The starting design was a 119-residue nanobody modelled against a lipocalin-like domain-containing protein from Flavobacteriaceae. It sat with all three CDRs on an acidic surface interspersed with hydrophobic side chains.

Target sequence: MKTIKLINILLVVLFTFSCSSDDHCSDSSLPTTLDLLTSGTWYLESVSYDIITACEKETSIDFMADGSAIIKGTDESLDGCVLLEVVNTTYTLVGSTININLIDDNLLGVITYDASLQTLILTENGGGLITFDKIQG

Starting nanobody: EVQLVESGGGLVQPGGSLRLSCAASGRTSSLLRMGWFRQAPGQEREFVALIRLRSGRTDYSDSAKGRFTISRDNAKNTVYLQMNSLKPEDTGVYFCAARESVIRPPSYWGQGTQVTVSS

This is the structural model for those sequences.
Amino acid sequence: MKTIKLINILLVVLFTFSCSSDDHCSDSSLPTTLDLLTSGTWYLESVSYDIITACEKETSIDFMADGSAIIKGTDESLDGCVLLEVVNTTYTLVGSTININLIDDNLLGVITYDASLQTLILTENGGGLITFDKIQG
Amino acid sequence: EVQLVESGGGLVQPGGSLRLSCAASGRTSSLLRMGWFRQAPGQEREFVALIRLRSGRTDYSDSAKGRFTISRDNAKNTVYLQMNSLKPEDTGVYFCAARESVIRPPSYWGQGTQVTVSS
């Protein structure tokens, strides 16, 4: 049973079928959450529980379609901004719910996307917000 | 694996000063920053100050700027919060916190120390 559930976003479409009555609407071409995650490197922009610097905003995550992820953590030192660690790990995505495996823990939450700001927002189960964008720094 | 113990809270009159301490023990070499949060009754916990352990750079909330100073003892895993010009609004439980990653909330918390500013 096909659902209109996706239509939630739907505003428009029941959409689906009518760009021209005979072919279906291009609105069905909106990217999925997986498409967004895997669309290139995401850089840390802000977190709700701390103040972060331009150096810390170089922290990044790359998601691959096979469920692997690479996290590169940067931090300030006396010698400037340094890459402290590279974490090769995995994630799972069910709908918009993501679980990223971290060393000794998990980052579990819901991904939303703000197309006007080109930002991904992860809302953690504990209520923290982590915002990523495409801009290094 | 990391334990944080706060001390130095107490009762002080408006305009007074207190110095809080937070001693870290255990596997402390992985920590990236330590800081202070506070919570008044019925309020959410709020950020006060932090220090980055690798660079020494500090940041403060707007309410703390100019009155509070966070510092670190180079020889110890101890962080201090010097609180000057205290106001009744600064009353609350002060928690030391530490974290190992920029993209995670603080993983380690102390038990808290009470600061009360009243005449």

Numbering runs sequentially along each chain, without an antibody scheme. The nanobody's R33, R52, R57 and R99 formed salt bridges among target D50, E56 and E76, while its F47 and D59 lay against target I51. Further along CDR3, the backbone hydrogen-bonded to target Y49. All structures and binding effects here are computed predictions, not experimental results. Each step edited the nanobody and was compared with the template, meaning the best design up to then.

The first step, R104G in CDR3, was expected to enhance affinity. The arginine had touched target L102 and formed a salt bridge with target D105, whereas glycine kept only the backbone hydrogen bond to target Y49. The neighbouring binder I103 also reached target T59. Perhaps the loop settled more comfortably without a side chain here. G104 entered the template.

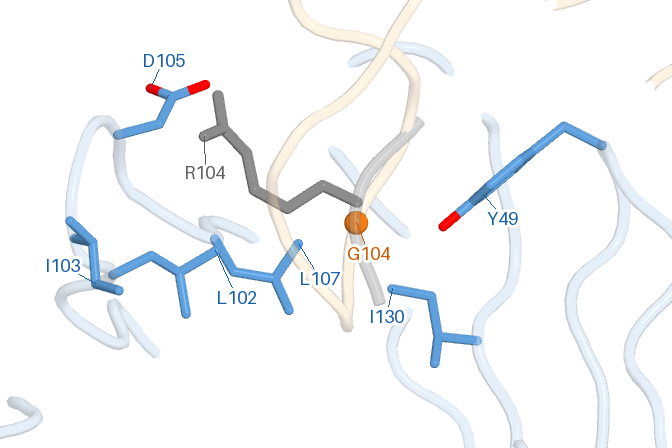
R104G near target Y49, L102 and D105, with the old side chain gray, the new one orange and target residues blue. Only one of the repeated predictions is pictured each time, with dashes for its possible hydrogen bonds; the discussion ignores those that don't recur across predictions.

R54Y in CDR2 was expected to reduce affinity. Both side chains rested on target L84. Binder R52 gained a salt bridge to target D75, but binder R57 lost contact with target T53. These mixed shifts gave no clear explanation, and R54 stayed.

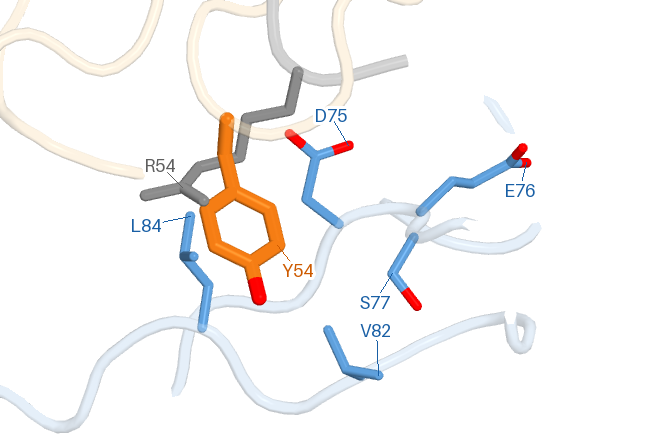
R54Y beside target D75, E76 and L84.

The CDR2 pair R52N and R57T brought a large expected reduction in affinity. R52 had hydrogen-bonded to the backbone of target I51 and paired with target E56, while R57 had touched target T53 and paired with E76. With two short, neutral replacements, the nanobody could no longer be placed reliably. Lost charge pairing was a likely cause, though the edits could not be separated. Both were dropped.

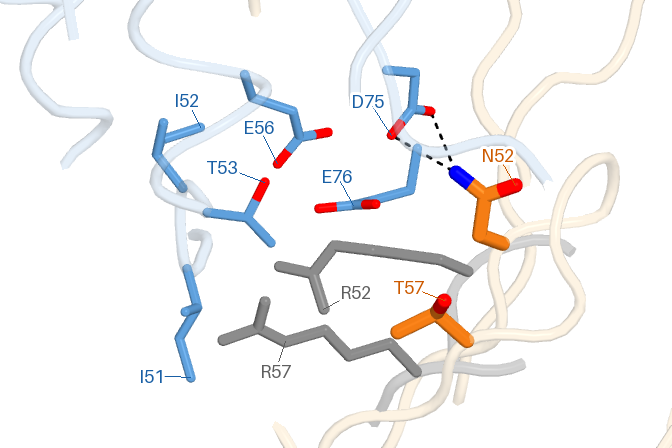
R52N and R57T near target I51, T53, E56 and E76.

With P106V in CDR3, affinity was expected to fall sharply. The proline had no consistent target contact, yet the valine variant had no dependable binding position. Proline restricts the backbone, so it may have held the loop in shape. It was retained.

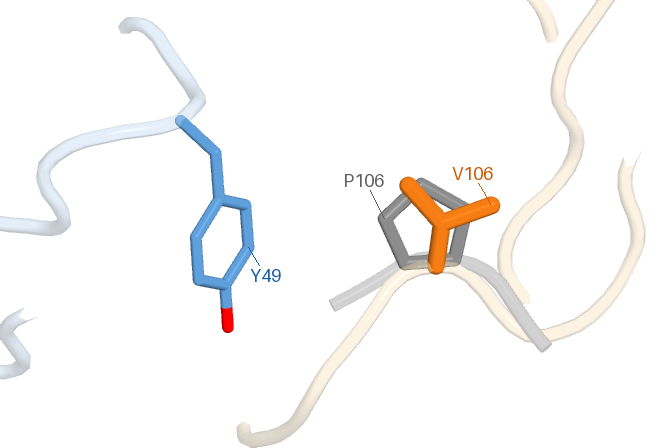
P106V with target Y49.

E100R, also in CDR3, was expected to enhance affinity. The glutamate had sat close to target D104, putting two negative charges together, and arginine made a salt bridge with that same aspartate. Framework F47 also gained contact with target D50. Turning repulsion into attraction plausibly explained the gain, and R100 was carried forward.

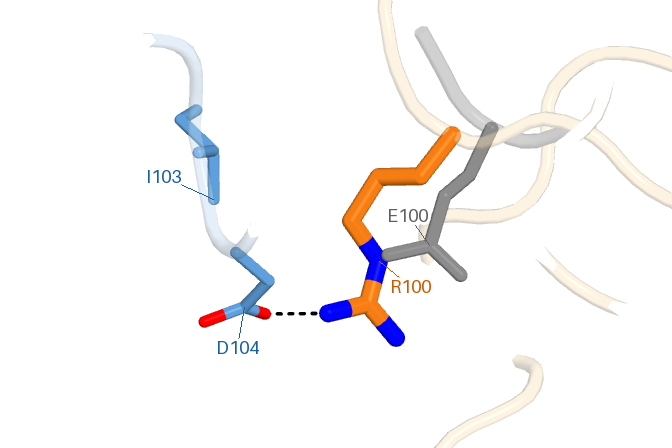
E100R beside target I103 and D104.

Combining R54H in CDR2 with R100Y in CDR3 was expected to reduce affinity greatly. Histidine still touched target L84, but tyrosine merely lay against target D104, without the salt bridge. Binder F47 and L50 also lost contact with target D50. The missing charge at 100 was a reasonable suspect, although neither edit was tried alone. The template was unchanged.

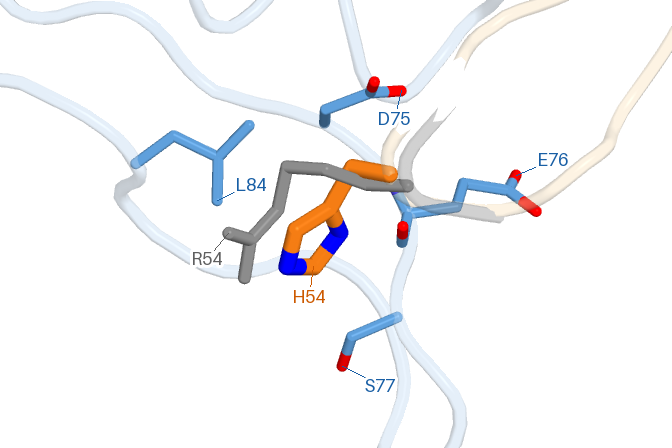
R54H near target D75, E76 and L84.

For R57S in CDR2, the expectation was reduced affinity. Serine only grazed target E76, giving up both the arginine's salt bridge and its contact with target T53. Reach and positive charge both seemed useful here, so R57 remained.

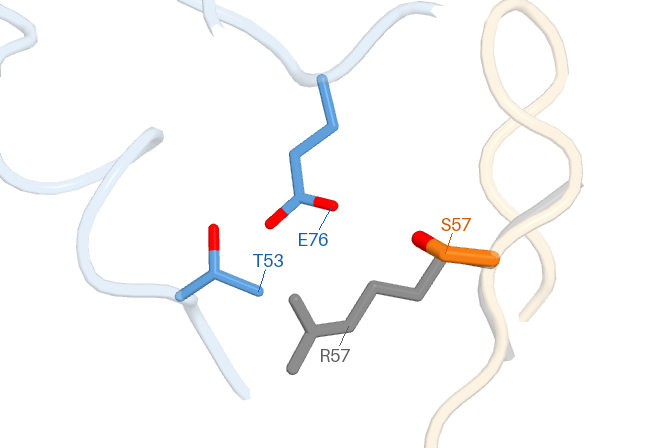
R57S with target T53 and E76.

I103L in CDR3 was expected to leave affinity about the same. Isoleucine had touched target T59, while leucine met target L107 and F132. The site apparently accepted either branched hydrophobic shape, and the template kept isoleucine.

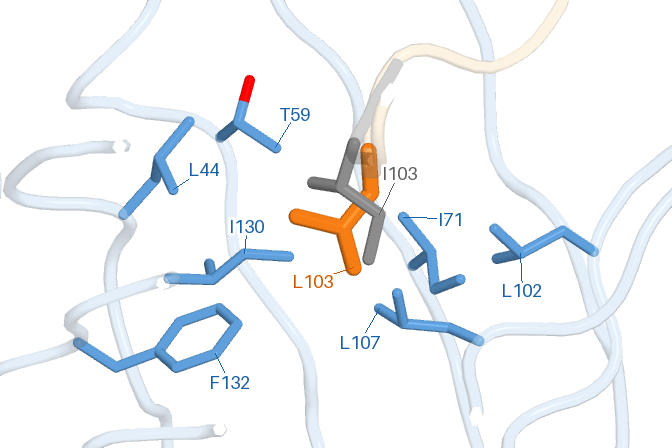
I103L among target T59, L107 and F132.

A steep reduction in affinity was expected from S107F in CDR3. Serine had hydrogen-bonded to target D105, and with phenylalanine the model found no reliable placement. A bulky ring without a hydroxyl probably suited this polar spot poorly. The edit was discarded.

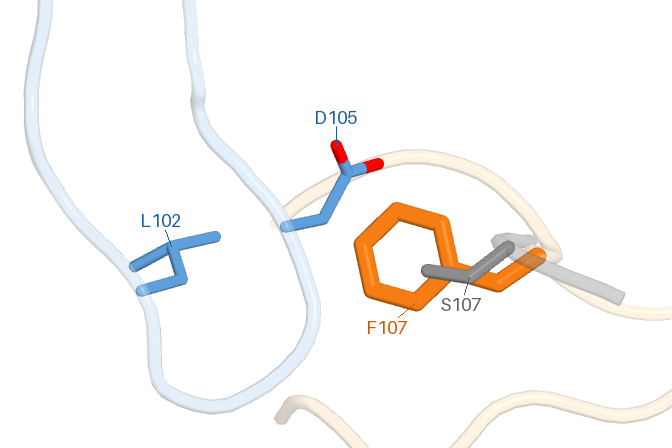
S107F beside target L102 and D105.

G104L in CDR3 was expected to reduce affinity substantially. Leucine kept glycine's backbone hydrogen bond to target Y49 and added contacts with target L102, D105 and L107, so the extra contacts did not make a better design. As with the original arginine, a side chain may have crowded the loop or restricted its backbone. Glycine stayed.

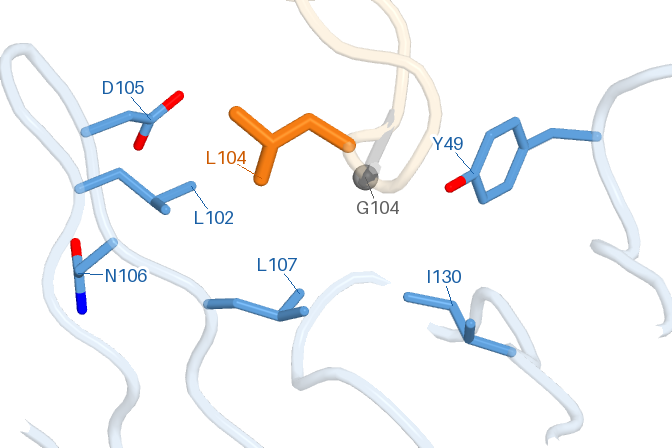
G104L near target Y49, L102, D105 and L107.

R57W in CDR2 carried a large expected loss of affinity. Arginine's contacts with target T53 and E76 gave way to a complex that could not be modelled with confidence. Tryptophan supplied bulk without charge, suggesting that size alone could not replace arginine. It was not kept.

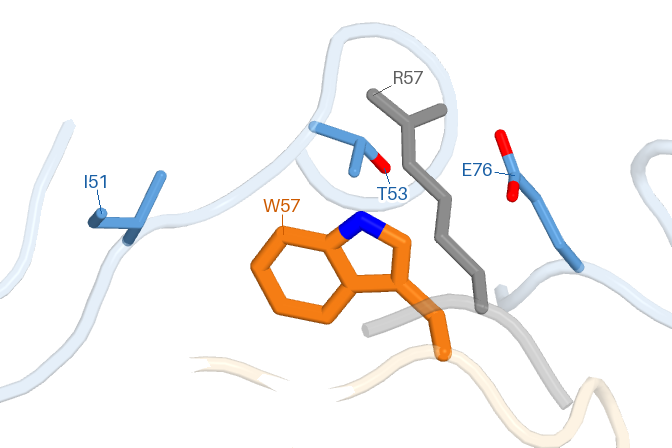
R57W near target I51, T53 and E76.

Little change in affinity was expected from Y108F in CDR3. Tyrosine had only brushed target D104, and phenylalanine made no lasting contact. The hydroxyl seemed to contribute little in this template, which kept Y108.

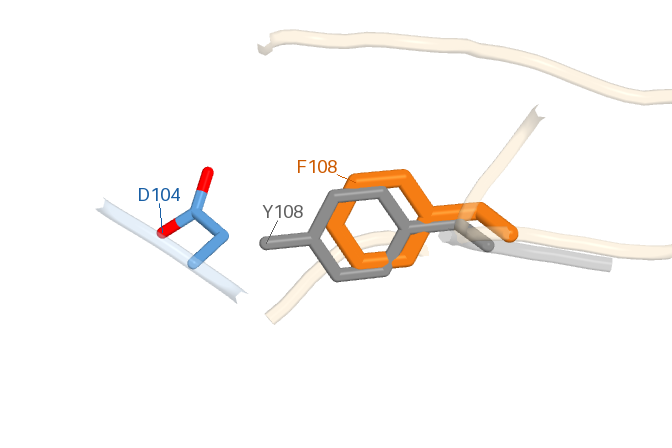
Y108F with target D104.

G104E in CDR3 was expected to reduce affinity markedly. Glutamate touched target L102 but lost glycine's backbone hydrogen bond to target Y49, although binder I103 gained one. Negative charge may have been unwelcome, but since leucine and arginine also trailed glycine, having a sizeable side chain was the likelier shared problem. G104 was retained.

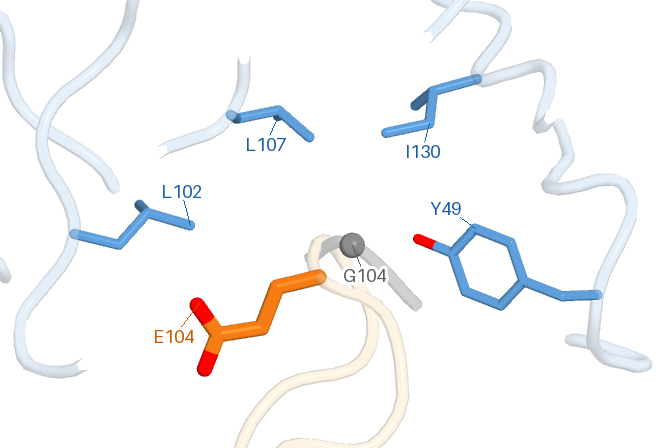
G104E among target Y49, L102 and L107.

Affinity was also expected to drop with V102I in CDR3. Valine had lain against target G73 and E85, whereas isoleucine touched G73 and T59. Binder F47 and L50 lost target D50 as well. The extra carbon may have shifted a snug fit, and valine remained.

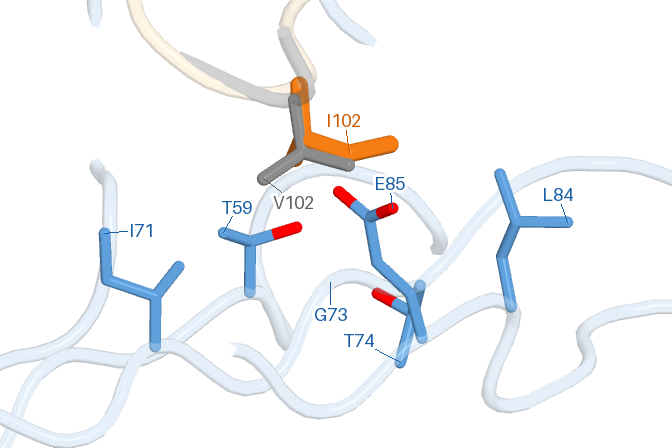
V102I near target T59, G73 and E85.

Together, M34V in CDR1 and S101D in CDR3 were expected to enhance affinity. Neither residue at 34 made a regular target contact. Serine at 101 had just skimmed target L102, but aspartate lay against target L102 and I103 and hydrogen-bonded to the backbone of target I103 and D104. Binder R100 switched its salt bridge from target D104 to E85, and binder R33 gained a hydrogen bond to the backbone of target I51.

A carboxylate can accept hydrogen bonds from backbone NH groups, which may explain why it suited an otherwise acidic surface. An indirect contribution from V34 could not be excluded, and both edits joined the template.

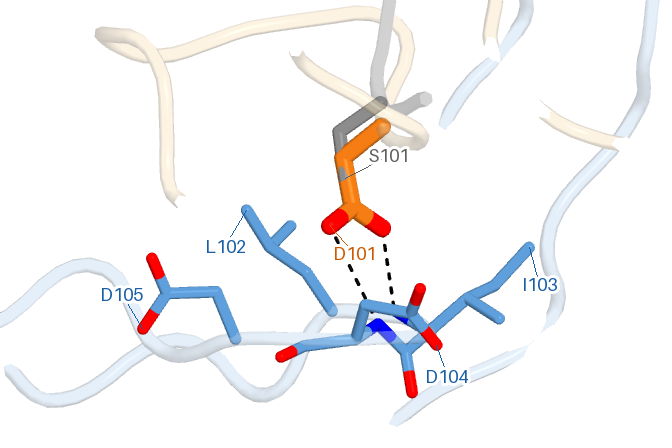
S101D beside target L102, I103, D104 and D105.

On this template, R54Y in CDR2 was expected to leave affinity essentially unchanged. Tyrosine kept the contact with target L84 and added D75 and V82, while binder R33 lost its hydrogen bond to target I51. The difference from the earlier attempt suggested that the edit's effect depended on the rest of the design. R54 stayed.

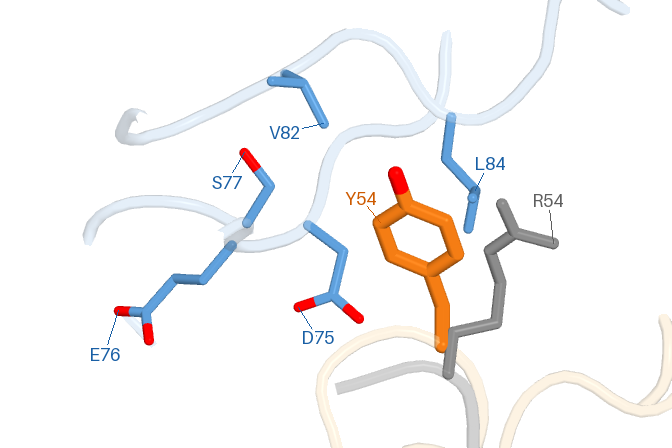
R54Y among target D75, V82 and L84.

D59S in CDR2 was expected to reduce affinity. Serine touched target I51 just as aspartate had, but binder R33 lost its bonds to target D50 and I51, and binder R57 left target T53. Binder R99 gained a salt bridge to D50. The aspartate may have helped position nearby arginines, and it was kept.

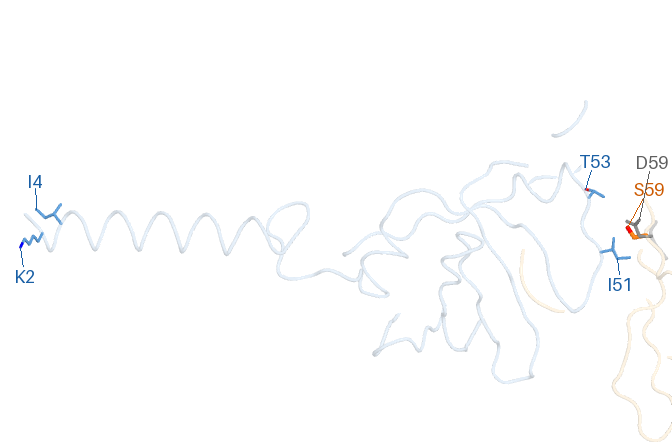
D59S near target I51 and T53.

With L50M in CDR2, a large reduction in affinity was expected. Both residues touched target D50, but with methionine, binder F47 lost that aspartate and binder R33 lost its hydrogen bond to target I51. Leucine's compact shape may have supported these neighbours better, though the contacts only partly explained so large an effect. Leucine was retained.

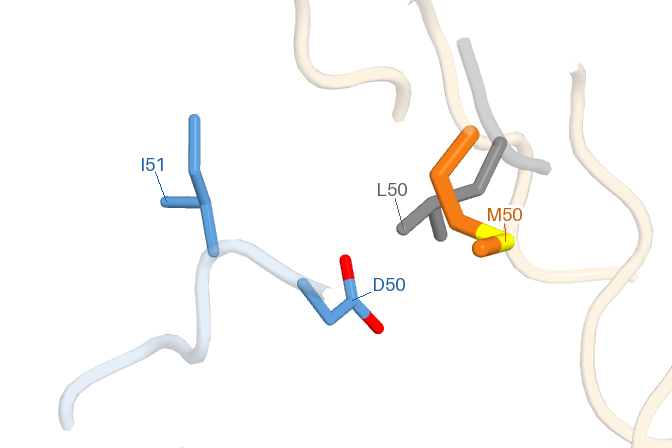
L50M beside target D50 and I51.

The best design carried M34V, E100R, S101D and R104G. It was expected to have much greater affinity than the start, and its interface was predicted with confidence.

Final nanobody: EVQLVESGGGLVQPGGSLRLSCAASGRTSSLLRVGWFRQAPGQEREFVALIRLRSGRTDYSDSAKGRFTISRDNAKNTVYLQMNSLKPEDTGVYFCAARRDVIGPPSYWGQGTQVTVSS

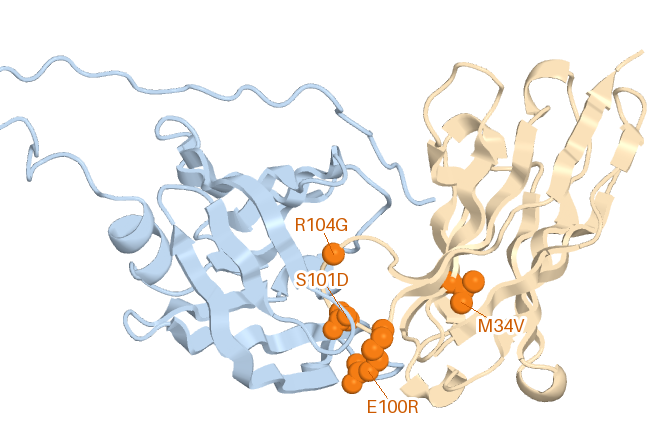
The final complex, with the target pale blue, the nanobody pale orange and side chains that differ from the start as orange spheres.

For this target, the predictions favored long, positive side chains facing its acidic residues: binder R33 and R52 toward target D50 and E56, R57 toward E76, and R100 toward E85 and D104. Around target D50 and I51, they favored keeping binder L50 and D59. In CDR3, the preferred arrangement had binder D101 (tested only with V34) against the target's backbone at I103 and D104, a small V102, and isoleucine or leucine at 103. It continued with G104 bonded to target Y49, proline at 106, and a small, polar S107 facing target D105. The predictions argued against neutral replacements at binder 57, negative charge at 100, and added bulk at 102, 104 or 107, even where a larger side chain made more contacts.